# Fitting a minibinder to a NifX family protein

The surface this binder covers is made of two helical stretches and their neighbouring loops, with hydrophobic side chains lying among charged ones. It belongs to a putative Fe-Mo cluster-binding NifX family protein from Spirochaetaceae, and the 79-residue minibinder meets it with its first and third helices.

Target sequence: MNIAFCSTGCDLNSSVDERFGRTTNFLIYKTETGETTCIENRARTAKGGAGALAVQQLVDNNVSVIIAPEVGPQAMDALKKFNITAYNQQGASTVKEALDLWKEEKLSLIEEPGNKGLHKA

Starting design: SDEAVEFARATMEEMIDYQLDIIKEQKERATSKKKLARLEEQAKEAEKLAKKIEKVDSEKKLWEMFIAFMKYHAEKRKQ

The two are predicted to dock like this:
């Protein structure tokens, strides 16, 4: 499967970006091979709708999982409609750290507060 | 509100323009007539959508049309 990260650069040692829709790059990790693909985020300079445009790029690249800082409501709606699971990158500093945390099942899902079966907050 | 509708329309116009730019780049790299024809069809559908959204006065409808647009392009990439 393809896992996307919000990244300031194009390798696993790059810092995670602080924004989803305006991230510098999406770094895509293919779990079957360990290979990465770096996609320059064309939504970074959008005047509006950057989150939705970012999701369009993820869909176009067959992403099934996105690890991100936070996601706006329109982007979240699109992610759900395309069955892209979103995890919070939390305190990870690098893409590699975020990937390791995801592999260890230590990242929290990003979802609306209405997910009653799994959510205590 | 009229402001929310215009914001959604402008956002969708920008997203359509973005997809047209991607299609243009893909056409420059295309090596077969079949792929080029598919890309031209996709560009025509995007341009047609840009005209349709000019007449839409509902924010909800505009976002529904956006999701359909994304599904269309995802299906075309499966070949």
């Amino acid at each position: 499967m393809n896992i996307a990260f919000c990244s300031t650069g194009c390798d696993l040692n790059s810092s995670v970006d602080e924004r989803f829709g305006r991230t510098t790059n999406f770094l895509i990790y293919k779990t079957e091979t360990g290979e990465t693909t770096c996609i320059e985020n064309r939504a970074r300079t959008a005047k509006g709708g950057a989150g939705a445009l970012a999701v369009q790029q993820l869909v176009d690249n067959n992403v099934s999982v996105i690890i991100a800082p936070e996601v706006g409501p329109q982007a979240m709606d699109a992610l759900k409609k395309f069955n892209i699971t979103a995890y919070n990158q939390q305190g990870a500093s690098t893409v590699k750290e975020a990937l390791d945390l995801w592999k260890e099942e230590k990242l929290s899902l990003i979802e609306e507060p209405g997910n009653k079966g799994l959510h205590k907050a | 509100s009229d402001e929310a509708v215009e914001f959604a329309r402008a956002t969708m116009e920008e997203m359509i323009d973005y997809q047209l730019d991607i299609i243009k780049e893909q056409k420059e790299r295309a090596t077969s007539k079949k792929k080029l024809a598919r890309l031209e069809e996709q560009a025509k559908e995007a341009e047609k959508l840009a005209k349709k959204i000019e007449k839409v006065d509902s924010e909800k409808k505009l976002w529904e049309m956006f999701i359909a647009f994304m599904k269309y392009h995802a299906e075309k990439r499966k070949q």

Every structure and effect on binding here comes from computation, not experiment. Each variant is built from, and compared with, the current lead, the best design so far. Target residues are labelled as such; all others are the binder's.

## 1. What do Y to H at position 18 and K to I at position 71 do?

Result: The pair is predicted to impair binding. In the starting design, Y18 on helix 1 rests against target R42, L53 and Q57, while K71 on helix 3 lies on target F82. The variant cannot be placed reliably, and neither mutation can be singled out.

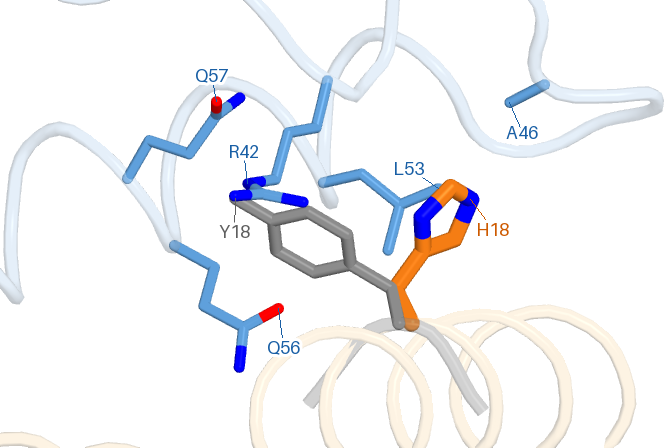
Y to H at position 18 near target R42, L53 and Q57, with the old side chain gray, the new one orange and target residues blue. The close-ups each come from a single predicted structure, whose polar contacts are dashed; the text goes by what most predictions agree on, which may be fewer bonds.

## 2. What about M to I at position 70 with K to L at position 71?

Result: This variant is predicted to impair binding. M70 ordinarily nestles among target V55, Q56, V59 and F82, a largely hydrophobic patch that K71 also reaches. Both replacements are hydrophobic, but no dependable bound structure emerges to explain the loss.

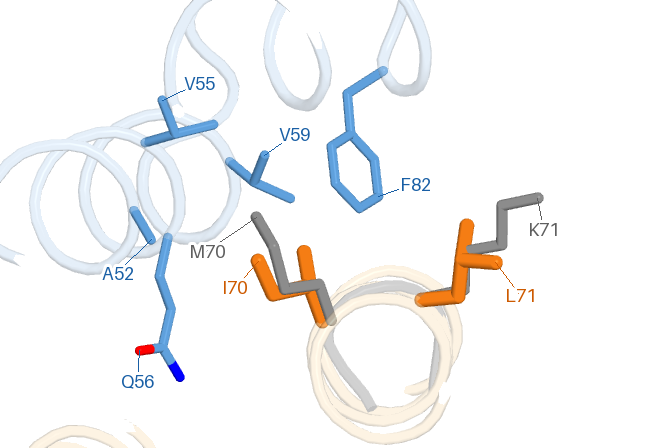
M to I at position 70 and K to L at position 71, beside target V55, V59 and F82.

## 3. How does Y to Q at position 18 fare?

Result: The mutation is predicted to impair binding, so the starting design remains the current lead. This change alone leaves the binder's placement uncertain, suggesting that glutamine cannot replace tyrosine's broad ring against target R42, L53 and Q57.

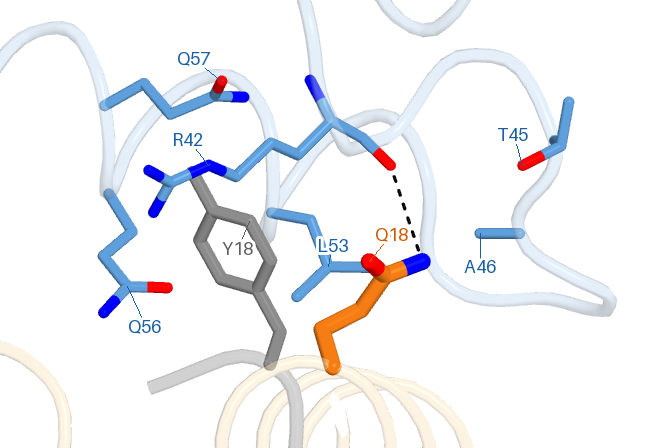
Y to Q at position 18, with target R42, L53 and Q57.

## 4. What happens with F to A at position 7?

Result: It is predicted to improve binding greatly, and the variant becomes the current lead. Neither side chain holds a steady target contact. Elsewhere, M15 gains a backbone hydrogen bond to target Q56 and Y18 reaches target D60, while F66 leaves target A52. Removing the bulky ring may let helix 1 settle differently.

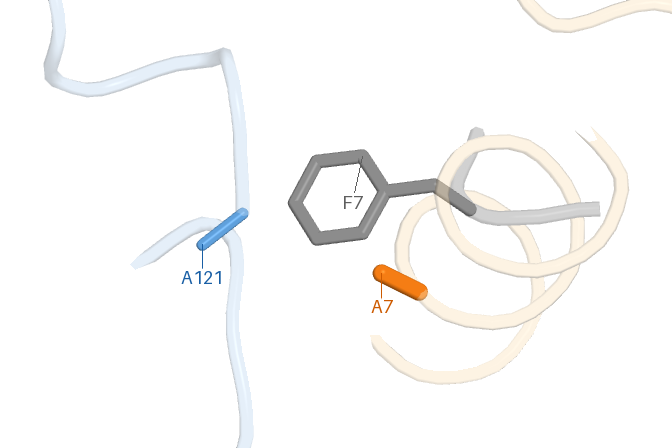
F to A at position 7, shown with target A121.

## 5. What follows from E to Q at position 14 and I to K at position 22?

Result: Together they are predicted to improve binding, and both are kept. E14 only grazes target K47 and L53, whereas Q14 rests on target A46. F66 regains target A52, though T11 loses contacts with target G48 and G49. Like the isoleucine, K22 merely brushes target D60; its opposite charge might help, but its share is not isolated.

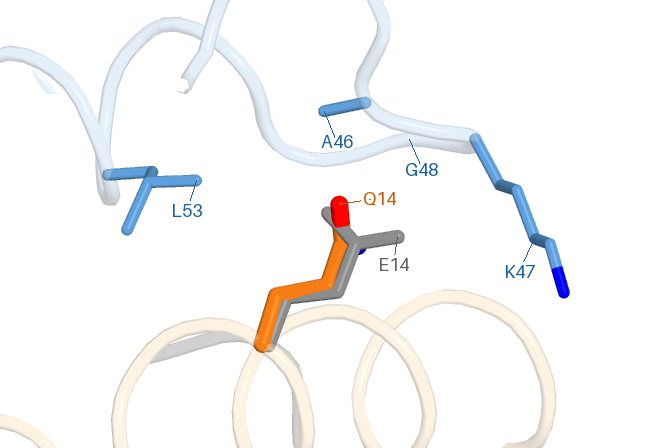
E to Q at position 14, near target A46, K47 and L53.

## 6. How do F to D at position 66 and R to L at position 77 compare?

Result: They are predicted to impair binding and are dropped. D66 gives up the ring's contact with target A52. L77 still touches target D60, but lacks arginine's salt bridge to it and hydrogen bonds to the backbone of target V59 and D60. Either loss could outweigh the new contacts from Q14 and Q19.

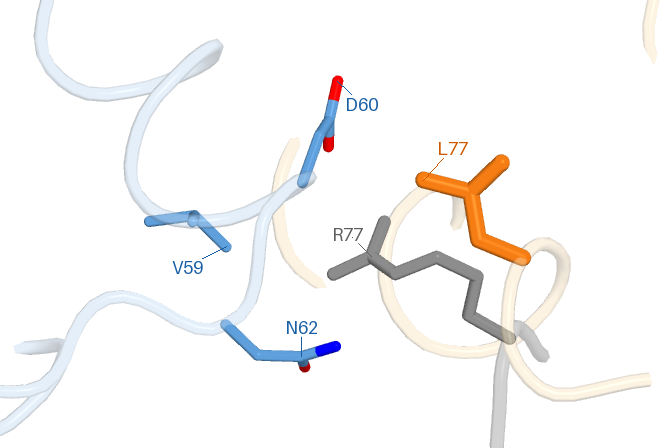
R to L at position 77, beside target V59, D60 and N62.

## 7. What do F to M at position 66 and M to I at position 70 do?

Result: This combination is predicted to improve binding substantially and becomes the current lead. M66 keeps the contact with target A52, and I70 covers target Q56, V59 and F82, though no longer V55. On helix 1, A7 now meets target K47 and Q14 meets target L53. Variant 2 also contains I70, so its value may depend on its neighbours, or M66 may supply the gain.

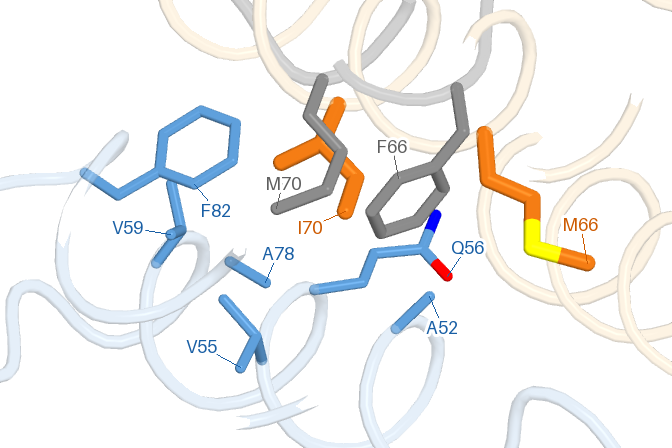
F to M at position 66 and M to I at position 70, with target A52, Q56, V59 and F82.

## 8. What about M to Y at position 15 with E to P at position 59?

Result: The pair is predicted to impair binding severely and is discarded. M15 normally fits against target A52, L53 and Q56, while E59 has no lasting target contact. Tyrosine may crowd the interface or proline may disturb helix 3, but there is no trustworthy bound structure to check.

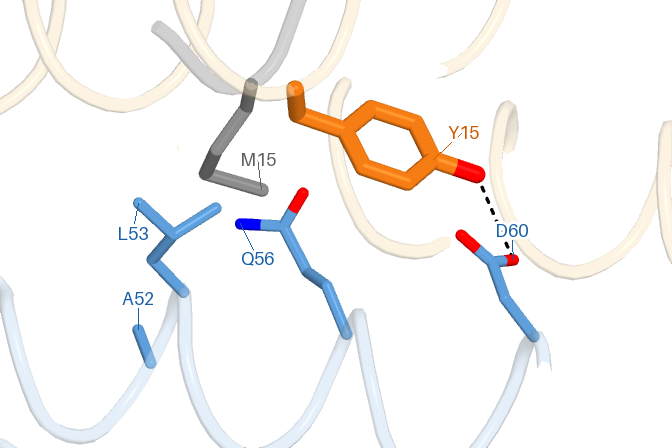
M to Y at position 15, near target A52, L53 and Q56.

## 9. What is the effect of F to N at position 69?

Result: This single change is predicted to impair binding sharply and is not kept. Both side chains only skim target Q56, so direct contact explains little. Several helix 1 contacts shift, and M15 loses its backbone hydrogen bond to target Q56. Perhaps phenylalanine helps hold the binder's helices in position.

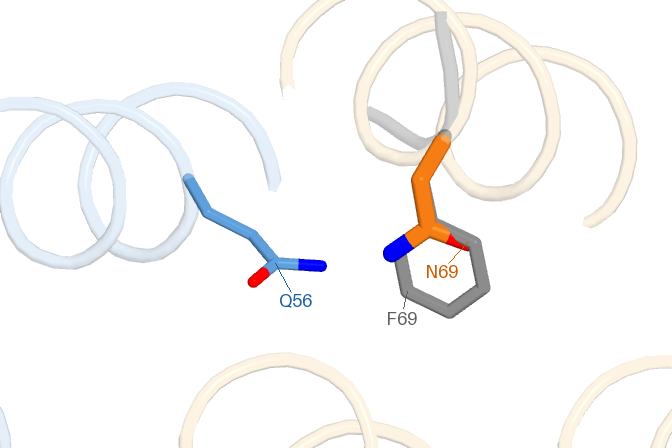
F to N at position 69, beside target Q56.

## 10. How do Q to E at position 14 and K to E at position 71 fare?

Result: The two are predicted to improve binding, and both join the current lead. The restored E14 keeps glutamine's contact with target L53 and adds a salt bridge to target R42. E71 stays on target F82 and pairs with target K81. Each acid finds a positive partner, a plausible source of the gain even as W63 and I67 lose touch with target A78.

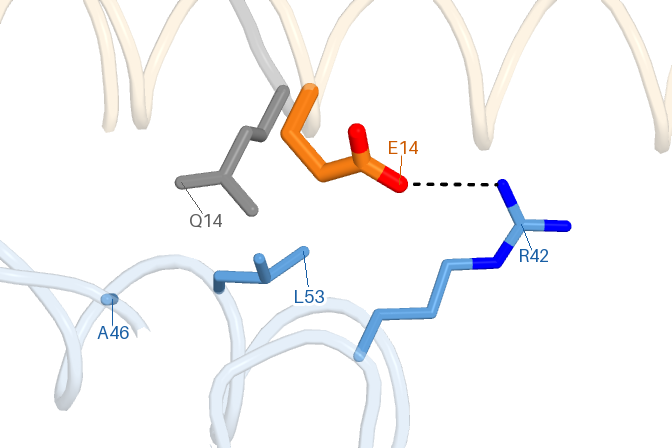
Q to E at position 14, with target R42, A46 and L53.

## 11. What comes of D to K at position 21 and K to R at position 22?

Result: The variant is predicted to impair binding, so the current lead stands. In that lead, D21 forms a salt bridge with target R42, and K22 with target D60. R22 preserves its bridge, but K21 puts a positive charge beside target R42, making repulsion the likelier cause.

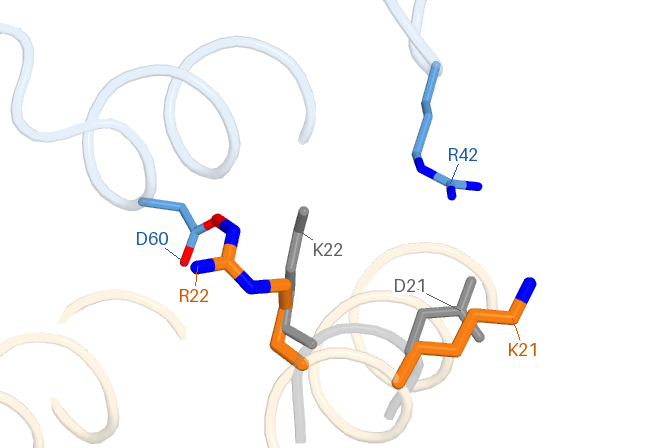
D to K at position 21 and K to R at position 22, near target R42 and D60.

## 12. What do Y to F at position 18 and E to R at position 71 change?

Result: They are predicted to impair binding markedly, and neither is retained. Y18 spans target R42, Q56, Q57 and D60 and hydrogen-bonds to the last; F18, lacking the hydroxyl, keeps only target R42. R71 still lies on target F82 but cannot pair with target K81. Both losses may contribute.

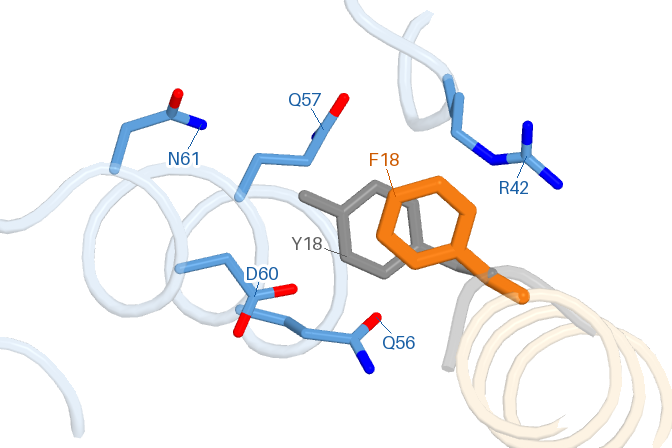
Y to F at position 18, among target R42, Q56, Q57 and D60.

## 13. What about A to E at position 7 with K to N at position 22?

Result: This pairing is predicted to impair binding heavily and is set aside. E7 touches target K47 as alanine does, without forming a salt bridge. The shorter, neutral N22 hardly reaches target D60, and losing lysine's salt bridge there may account for much of the drop.

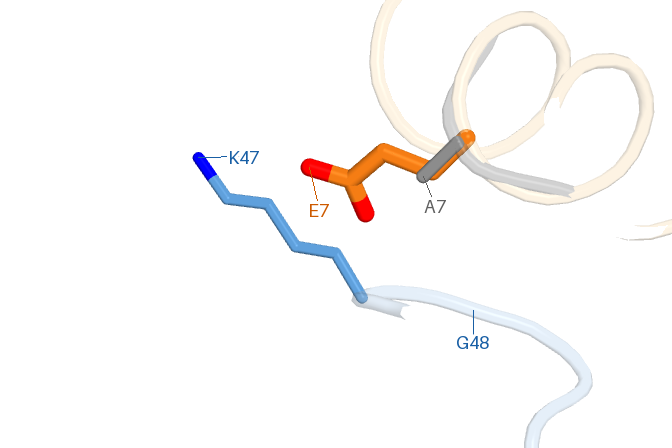
A to E at position 7, beside target K47 and G48.

## 14. And A to E at position 7 with E to A at position 14?

Result: These mutations are predicted to impair binding, leaving the current lead unchanged. E7 again rests on target K47. A14 loses the salt bridge to target R42 and scarcely meets target L53, which T11 also leaves. That points toward position 14, although E7 is never tested alone.

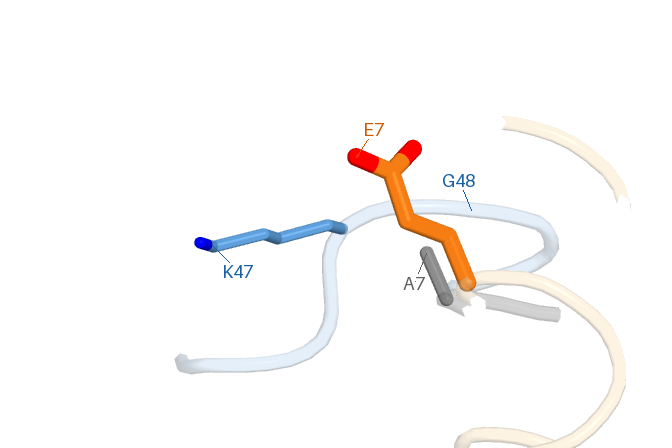
A to E at position 7 in this variant, with target K47 and G48.

## 15. How do M to Y at position 15 and E to I at position 71 fare?

Result: They are predicted to impair binding drastically and are dropped. No reliable bound arrangement emerges. Isoleucine cannot keep the salt bridge to target K81, and the resemblance to variant 8 suggests that tyrosine fits poorly where M15 meets target A52, L53 and Q56.

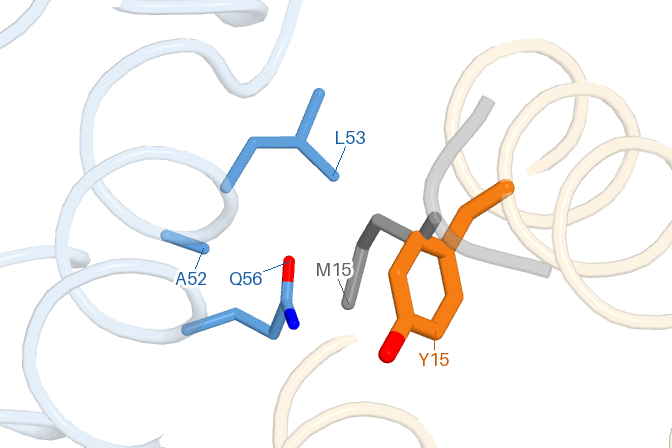
M to Y at position 15, shown with target A52, L53 and Q56.

## 16. What happens with A to F at position 7 and A to G at position 68?

Result: The pair is predicted to impair binding and is not adopted. F7 lies on target G48 and G49 rather than K47, and T11 switches its hydrogen bond from the backbone of target G48 to G49. This fits variant 4's hint that bulk here shifts helix 1. Position 68 has no stable target contact either way, though glycine could loosen helix 3.

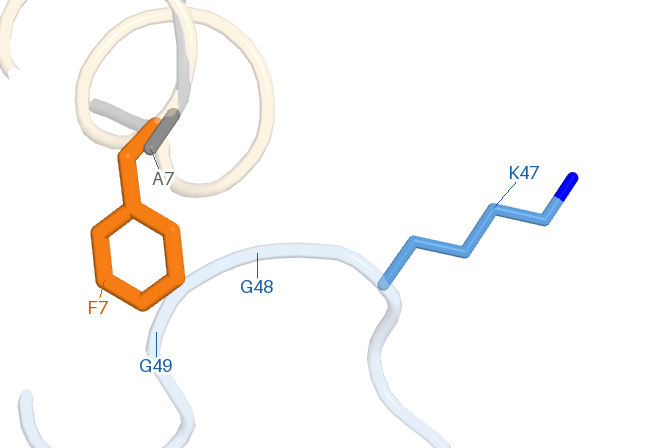
A to F at position 7 near target K47, G48 and G49, with the old binder laid onto the new pose.

## What this target wants

The best design is variant 10, predicted to bind far better than the start, with a confidently modelled interface. It differs from the start by carrying A7, K22, M66, I70 and E71.

Final design: SDEAVEAARATMEEMIDYQLDKIKEQKERATSKKKLARLEEQAKEAEKLAKKIEKVDSEKKLWEMMIAFIEYHAEKRKQ

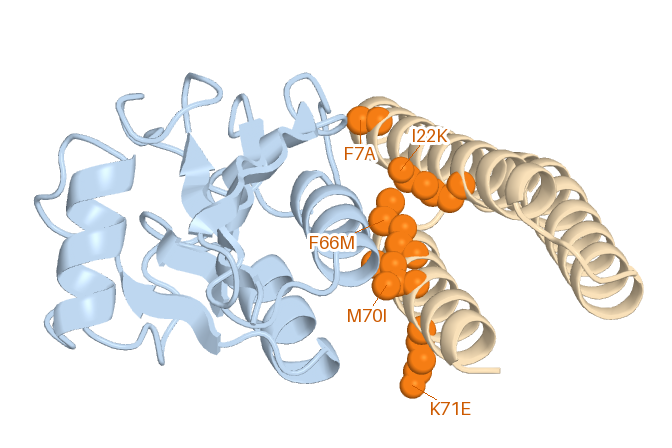
The final complex, with the target pale blue, the binder pale orange and side chains that differ from the start as orange spheres.

The predictions favor a hydrophobic centre: M15 against target A52 and L53, W63 and M66 on target A52, and I67 and I70 on target F82. Beside it, they favor tyrosine at position 18, offering both a ring for packing and a hydroxyl for target D60. Position 7 does best with small alanine, near where T11 hydrogen-bonds to the target's glycine loop.

Around that centre, they favor complementary charges, although these were only changed in paired mutations. Acidic E14 and D21 face target R42, E71 faces target K81, and basic K22 and R77 face target D60.

The predictions argue against removing or reversing those charges, replacing Y18, or putting an aromatic ring at position 7 or 15. They also favor keeping F69 over polar asparagine: a residue can matter greatly while hardly touching the target.